Mutations in a minibinder against an IrrE N-terminal-like domain-containing protein

The target was an IrrE N-terminal-like domain-containing protein from unclassified Candidatus Saccharibacteria.

Target sequence: MSTLKPILRNFLKRLRADYPQFKFQNGHRENWSPHTKTVTFSAKQPERELKFGVLHELAHALLEHKDYTSDLELLKLESEAWHLAAKLGRKYQVKISENHIQNCLDTYRDWLHKRSRCPNCGVHVIQHSPSTYKCFNCGLNWRVSHERFARPYRMTHRWGNKQ

Starting binder sequence: MEKREEEEEKELQEDLKILKEILKKLEKIAEGLTDPRDIRRAAFLIEFIKPAFKIGNSLVVKALIAIAKRRLEVWKEKLKKR

Predicted complex (target, then binder):
């Protein structure tokens, strides 16, 4: 913590002053916790990615994001958080471009696209429930996890945090 | 049928009408996109909008509307600068 570069310490000091209702802490993964009102950043990230990540999680906090019920709803929430983060960035001299936003959202789009493809007939399907898909073409059911890197299988957790 | 369920169904049908107009705009604007990433992003939206007319629910349809409106706004501005 105390080993952060002076520029990053000043940036975080400004955020803490502007949003005293939230805790800003270093942790393993970037995260917004609605329960503890904590915005987590990763000091291991390069300066640019750290600033982008902290503003993105703060945006989730300000939008009061908690839960979602479908992959497309998650994509909407992430899009909203990134666009608010870009607006916030102007105040803190952090430029988050539309191209950067869409590159980040591509990982969610790619993840969603893989999960929604029927393994039997190949059509892409709208999600049936938070953890299951049902193919309207062939009737196959399958389960998916909430983790972006996981194979389609049973989900046991719901969460409003970035993984 | 409960009053709440009737109101949700009416809202869904109104949103599907909006989504139909969005699909027309997406298909048209996609013809002008030249960045391969934007072409793929447009194809993604079109691919998920189409089945939503058969099996989409209110939350899914609202999400598609919000995502697509943002994409259309950005692409419309990008194409004006060409």
């Amino acid at each position: 913590m105390s080993t952060l570069k002076p520029i990053l310490r000043n940036f975080l000091k400004r955020l803490r002053a502007d949003y005293p209702q939230f805790k800003f802490q270093n942790g393993h993964r970037e995260n917004w916790s609605p329960h503890t009102k904590t915005v987590t950043f990763s000091a291991k990230q390069p300066e640019r990615e750290l600033k982008f990540g902290v503003l993105h999680e703060l945006a989730h906090a300000l939008l009061e994001h908690k839960d979602y019920t479908s992959d497309l709803e998650l994509l909407k929430l992430e899009s909203e958080a990134w666009h608010l983060a870009a607006k916030l960035g102007r105040k803190y001299q952090v430029k988050i471009s539309e191209n950067h936003i869409q590159n980040c959202l591509d990982t969610y789009r790619d993840w969603l696209h893989k999960r929604s493809r029927c393994p039997n007939c190949g059509v892409h399907v709208i999600q049936h429930s938070p953890s299951t898909y049902k193919c309207f073409n062939c009737g196959l059911n399958w389960r998916v996890s909430h983790e972006r890197f996981a194979r389609p299988y049973r989900m046991t957790h719901r969460w409003g945090n970035k993984q | 049928m409960e009053k709440r369920e009737e109101e949700e169904e009416k809202e869904l049908q109104e949103d599907l009408k909006i989504l139909k107009e969005i699909l027309k705009k997406l298909e048209k604007i996609a013809e002008g996109l030249t960045d391969p990433r934007d072409i793929r992003r447009a194809a993604f939206l079109i691919e998920f909008i189409k089945p939503a007319f058969k099996i989409g629910n209110s939350l899914v349809v609202k999400a598609l509307i919000a995502i697509a409106k943002r994409r259309l706004e950005v692409w419309k501005e990008k194409l004006k600068k060409r």

No binding measurements were used here, and every structure and outcome is a computed prediction.

The first variant, F44->V in helix 2 of the binder, ranked far worse than the starting design. F44 had rested against target L72, L75, R109, L112 and H113, whereas valine reached only H113. Binder F48 and V60 picked up target L112 and L72, but contacts with target H124 and S116 were lost. Valine was probably too small to cover this broad, largely nonpolar patch.

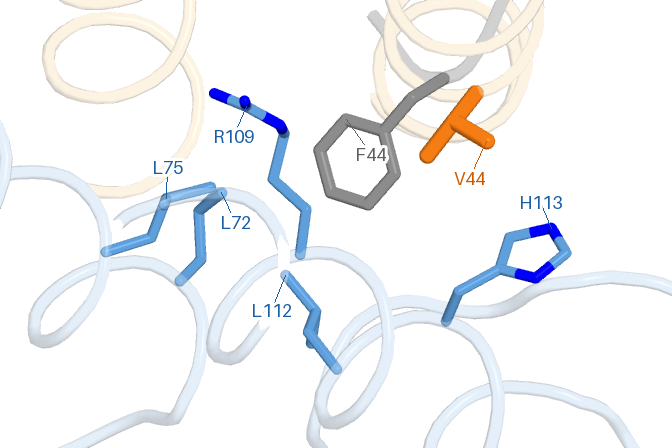
F44->V is shown with target L72, L75, R109, L112 and H113, with the old side chain in gray, the new one in orange and target residues in blue. Dashes in these pictures mark polar contacts in a single prediction; the text counts only contacts that most of the models share.

The binder mutations E47->Y/R70->F together scored below the starting design. In helix 2, tyrosine gave up the glutamate's hydrogen bond to target H113 and formed one to the backbone of H124. In helix 3, phenylalanine extended the contact at position 70 from target H83 to S79 and E80. Binder F48 also lost target H113, so weaker engagement of that histidine may have contributed, although neither mutation was tested alone.

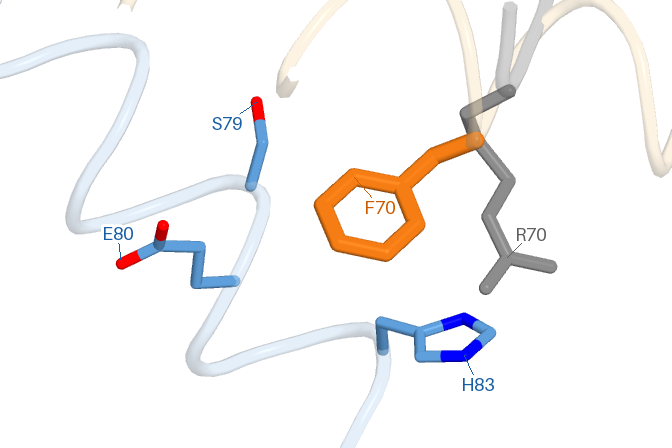
R70->F is shown with target S79, E80 and H83.

With A66->L/R71->K, both in binder helix 3, the design ranked far worse than the start. A66 had lain against target K76, and R71 had formed a salt bridge with target E98 while touching Q102. The variant could not be docked reliably, leaving no new contacts to interpret. Since lysine preserves the positive charge, crowding by leucine was a plausible but unproven cause.

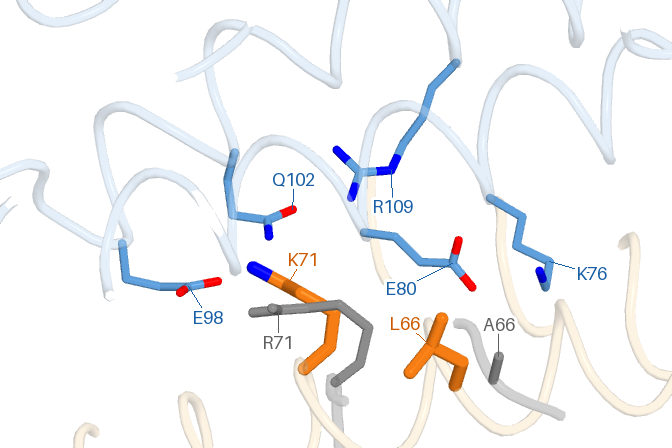
A66->L/R71->K is shown with target K76, E80, E98, Q102 and R109.

P51->A, in binder helix 2, scored above the starting design and became the best design so far. Proline had touched target I126 and F136, and alanine kept only I126, while binder F48 gained target L112. Proline lacks the amide hydrogen needed for regular helical hydrogen bonding, so alanine may have helped by letting the helix settle against the target while keeping this position small and nonpolar.

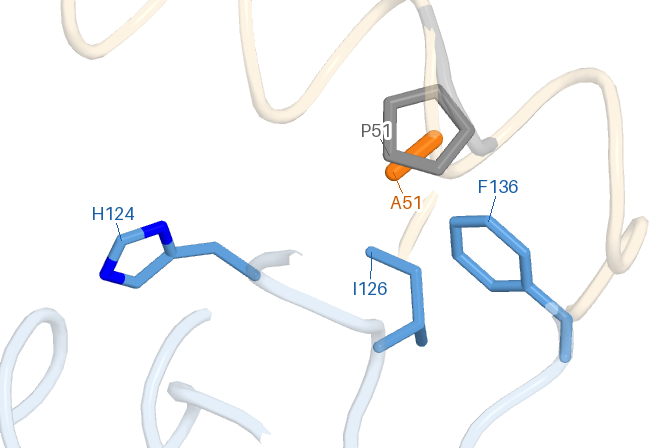
P51->A is shown with target H124, I126 and F136.

Adding I55->A/R70->I produced a variant that ranked better than P51->A alone, and it became the best design so far. In the binder loop after helix 2, alanine retained target F136 but let go of I126. Isoleucine at 70 lay against target S79, E80 and H83, where arginine had met only H83. Elsewhere, binder F44 and F48 lost target L72, and R41 lost its hydrogen bond to target N103. A compact nonpolar group may suit position 70, but the earlier phenylalanine had reached the same residues, and the gain could not be assigned to either mutation. All subsequent variants carried P51->A/I55->A/R70->I.

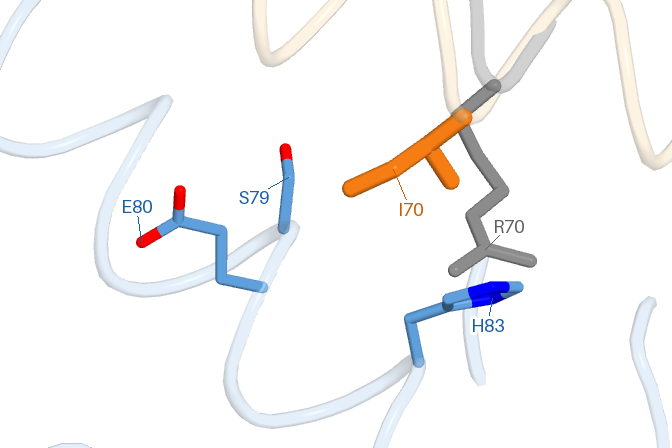
R70->I is shown with target S79, E80 and H83.

R37->N/R41->Q, in binder helix 2, scored far below the best design so far. R37 had hydrogen-bonded to target N99, and R41 had formed a salt bridge with target D106 while lying along Q102 and the like-charged R109. No dependable binding arrangement was predicted for the variant. The shorter, neutral amides can still form hydrogen bonds, which suggests that the reach or charge of at least one arginine mattered.

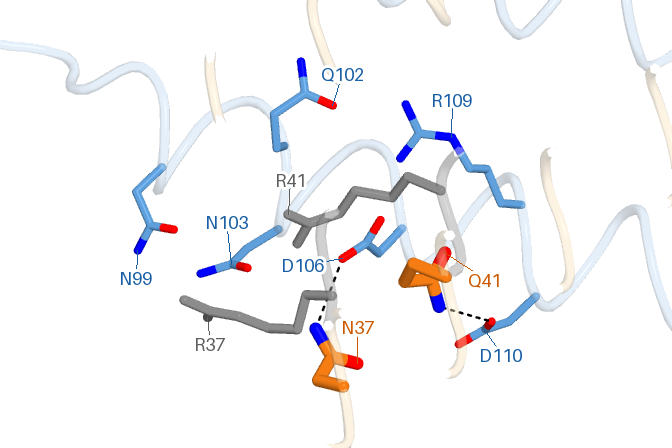
R37->N/R41->Q is shown with target N99, Q102, N103, D106, R109 and D110.

The variant A51->D/N57->V ranked worse than the best design so far. A51 had come to touch both target I126 and F136. Aspartate kept I126 and hydrogen-bonded to target H124, but F136 lost contact with binder positions 51, 54 and 55. In the loop, valine met target I126, where asparagine had only grazed Q127. The new contacts apparently did not offset the uncovering of F136 or the cost of a charge beside nonpolar residues, though the two mutations were not separated.

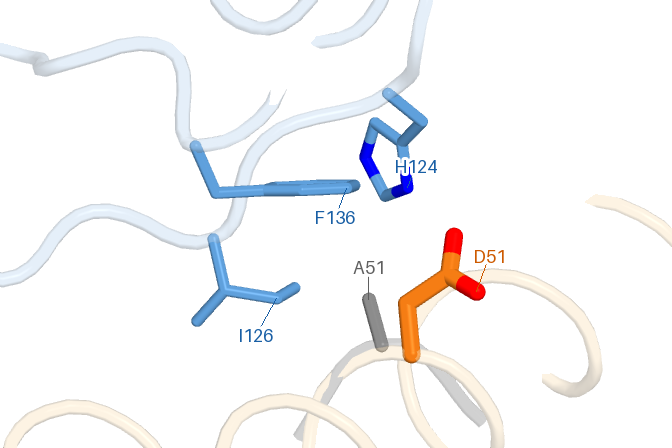
A51->D is shown with target H124, I126 and F136.

For F44->K/A51->E, the score fell far below that of the best design so far. Binder F44 had covered target L75, R109, L112 and H113, but lysine kept only H113. Glutamate at 51 made no stable contact in place of alanine's packing on target I126 and F136, and binder E47 lost its hydrogen bonds to target H113 and H124. Both mutations put a charge where nonpolar packing had been, and either could have accounted for the decline.

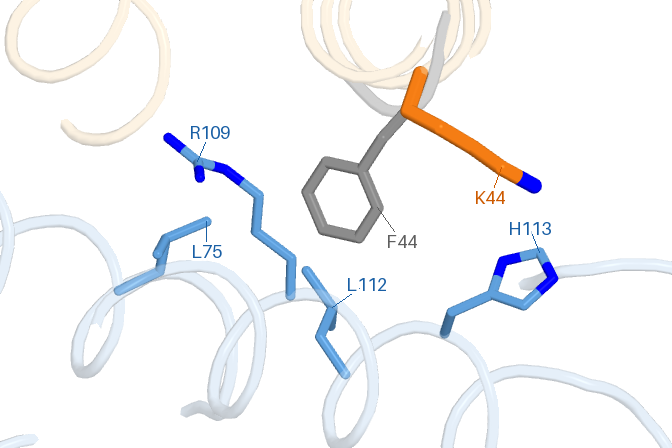
F44->K is shown with target L75, R109, L112 and H113.

A66->V/R71->Y in binder helix 3 ranked worse than the best design so far. Valine kept alanine's contact with target K76 and added E80. Tyrosine exchanged the arginine's salt bridge to target E98 and contact with Q102 for hydrogen bonds to target S79 and R109. The contacts did not clearly explain the result, although this variant again enlarged position 66, and the branched valine is less suited to a helix than alanine.

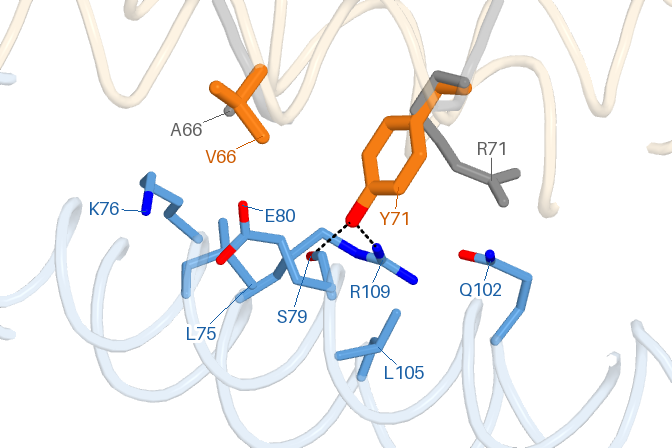
A66->V/R71->Y is shown with target L75, K76, S79, E80, Q102 and R109.

Reversing the charge with R71->E left the ranking essentially unchanged, and the mutation was not kept. The binder's arginine had paired with target E98 but sat near the positive target R109. Glutamate instead formed a salt bridge with R109 and a hydrogen bond to target Q102. With oppositely charged partners nearby, this position seemed able to use either charge, so loss of the E98 bridge alone was unlikely to explain the earlier results.

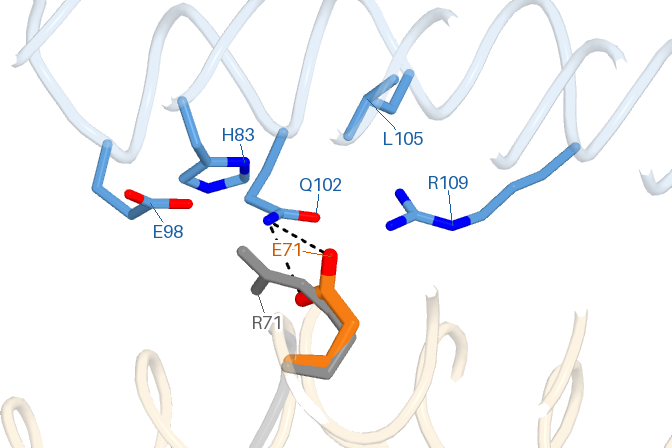
R71->E is shown with target E98, Q102 and R109.

A52->W, in binder helix 2, scored below the best design so far. Alanine had only brushed target I126, whereas tryptophan packed against target L72, L112, V125 and I126 and hydrogen-bonded to the backbone of H124. However, binder F44 lost target L112, and E47 lost its hydrogen bond to target H113 and its packing on H124. The bulky ring appeared to gain its contacts by displacing more useful ones.

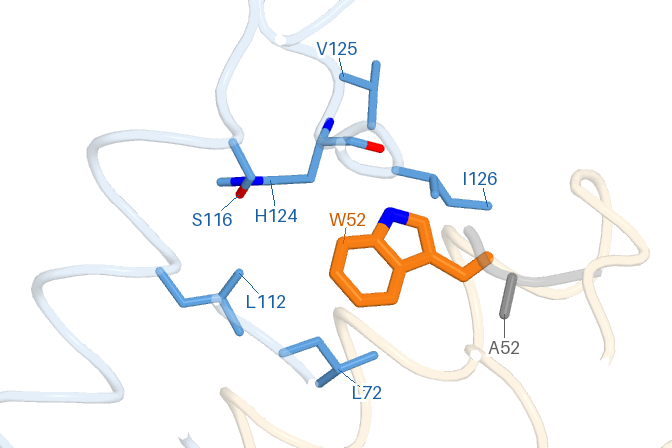
A52->W is shown with target L72, L112, H124, V125 and I126.

The variant K54->R scored about level with the best design so far and was not adopted. Both side chains at this position in binder helix 2 lay against target F136. Each offers a long hydrocarbon stem and a positive tip, which probably made them interchangeable beside the aromatic ring.

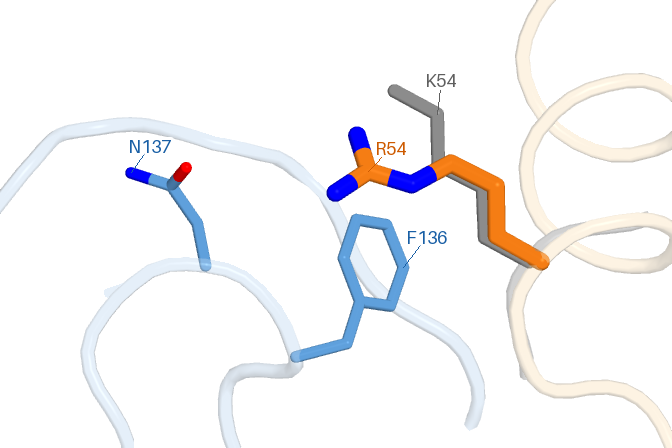
K54->R is shown with target F136 and N137.

Combining A55->V/L64->S gave a design that ranked far worse than the best design so far. Binder A55 had touched target F136, and L64 in helix 3 had packed against target L72. The prediction yielded no trustworthy complex. Because the larger isoleucine had been accommodated at 55 in earlier designs, replacing the nonpolar L64 with a small polar serine was the likelier cause, though it was not tested alone.

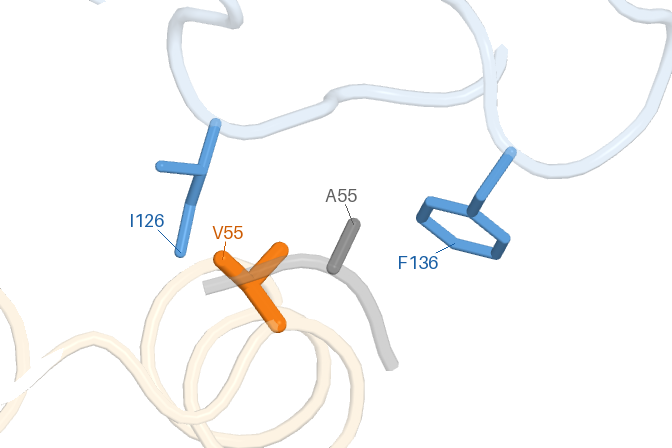
A55->V is shown with target I126 and F136.

F48->E/A52->M, in binder helix 2, scored far below the best design so far. F48 had packed against target L112, H113 and S116, but glutamate scarcely reached H113, and methionine held no lasting contact where alanine had brushed target I126. The binder shifted on the target, and its F44 lost target L75 and R109. Replacing the aromatic ring with a charge probably removed an anchor that also held F44 in place.

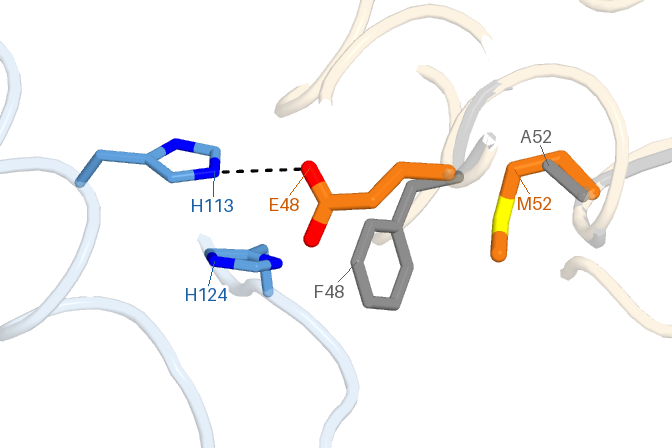
F48->E/A52->M is shown with target H113 and H124, with the old binder laid onto the new pose.

V74->Y made no appreciable difference relative to the best design so far and was not carried forward. In binder helix 3, both valine and tyrosine rested against target E98. The larger ring found no additional partner, consistent with a tolerant position at the edge of the interface.

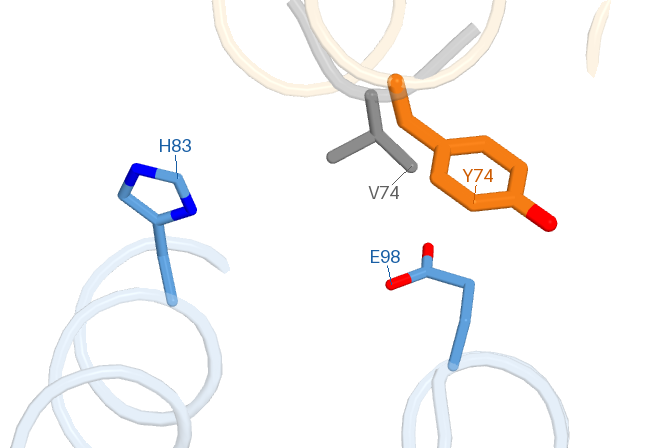
V74->Y is shown with target H83 and E98.

With A63->S, also in binder helix 3, the design ranked about the same as the best design so far, which was retained. Alanine had touched target E73 and K76, and serine kept only K76. A small polar side chain seemed acceptable beside these charged residues, but its hydroxyl gained no hydrogen bond to the target.

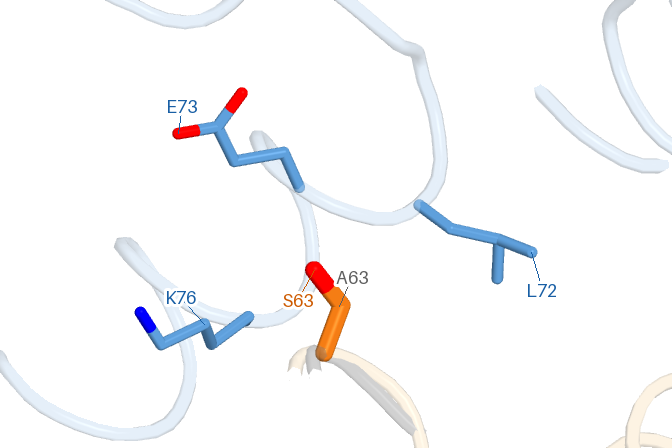
A63->S is shown with target L72, E73 and K76.

A52->M/R71->D scored on a par with the best design so far and was not kept. Methionine firmed up alanine's marginal contact with target I126, and aspartate traded target E98 and Q102 for a salt bridge with R109. Binder R41 regained its hydrogen bond to target N103, while L64 lost target L72 and A51 lost target F136. These changes may have roughly canceled. The tolerance of methionine here pointed to F48->E as the main liability in their earlier pairing.

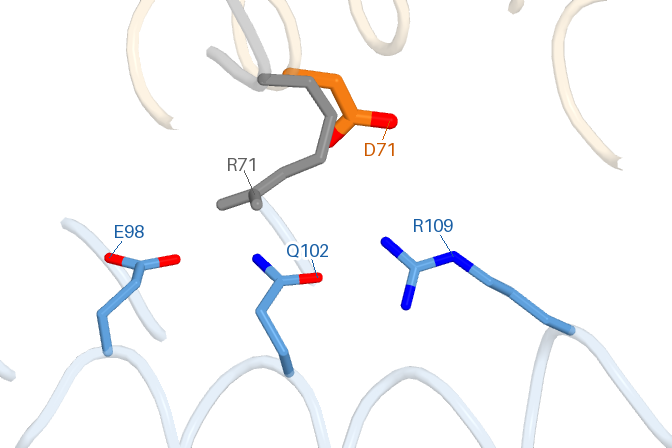
R71->D is shown with target E98, Q102 and R109.

R40->E/F44->L, in binder helix 2, ranked far worse than the best design so far. R40 had formed a salt bridge with target D106 in the starting design but no longer held a stable contact, while F44 still covered target L75, R109, L112 and H113. The variant's placement on the target was too uncertain to assign contacts. Leucine may have been an inadequate substitute for the flat ring, and glutamate may have been repelled by D106.

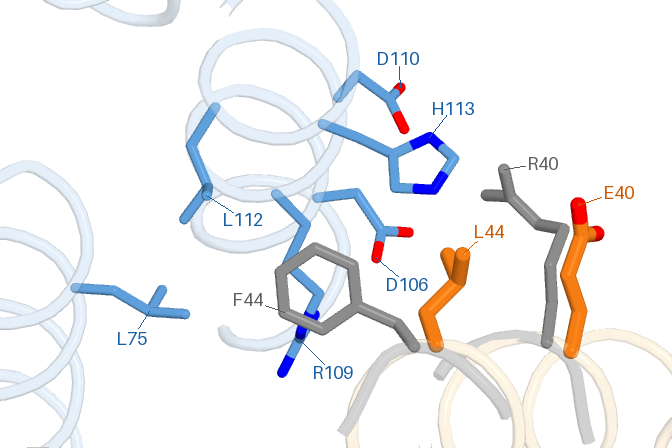
R40->E/F44->L is shown with target L75, D106, R109, D110, L112 and H113, with the variant laid onto the earlier design's pose.

The best design overall carried P51->A/I55->A/R70->I. It ranked far better than the starting design, and its interface was predicted with confidence.

Final binder sequence: MEKREEEEEKELQEDLKILKEILKKLEKIAEGLTDPRDIRRAAFLIEFIKAAFKAGNSLVVKALIAIAKIRLEVWKEKLKKR

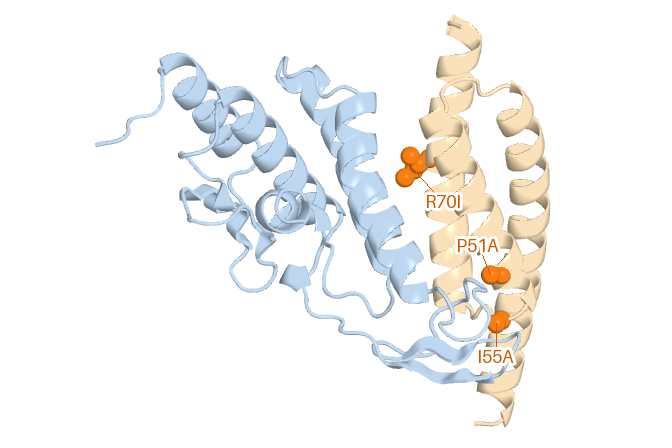
The whole final complex is shown with the target in pale blue, the binder in pale orange and the side chains that differ from the start as orange spheres.

For this target, the predictions favored aromatic side chains at binder positions 44 and 48, covering target L75, R109, L112, H113 and S116, with E47 hydrogen-bonded to target H113 and H124. They favored alanine over proline at binder position 51, beside target I126 and F136, and the pairing of A55 against target F136 with I70 against target S79, E80 and H83. Results from paired mutations also supported keeping binder R37 and R41 near target N99 and D106, the nonpolar L64 against target L72, and the small A66 against target K76.

Binder positions 54, 63 and 74 tolerated the substitutions tried, and position 71 accepted either charge, with no predicted gain. The predictions argued against a smaller or charged residue at binder position 44, acidic residues at 48 or 51, and tryptophan at 52, whose added contacts came at the expense of those made by F44 and E47.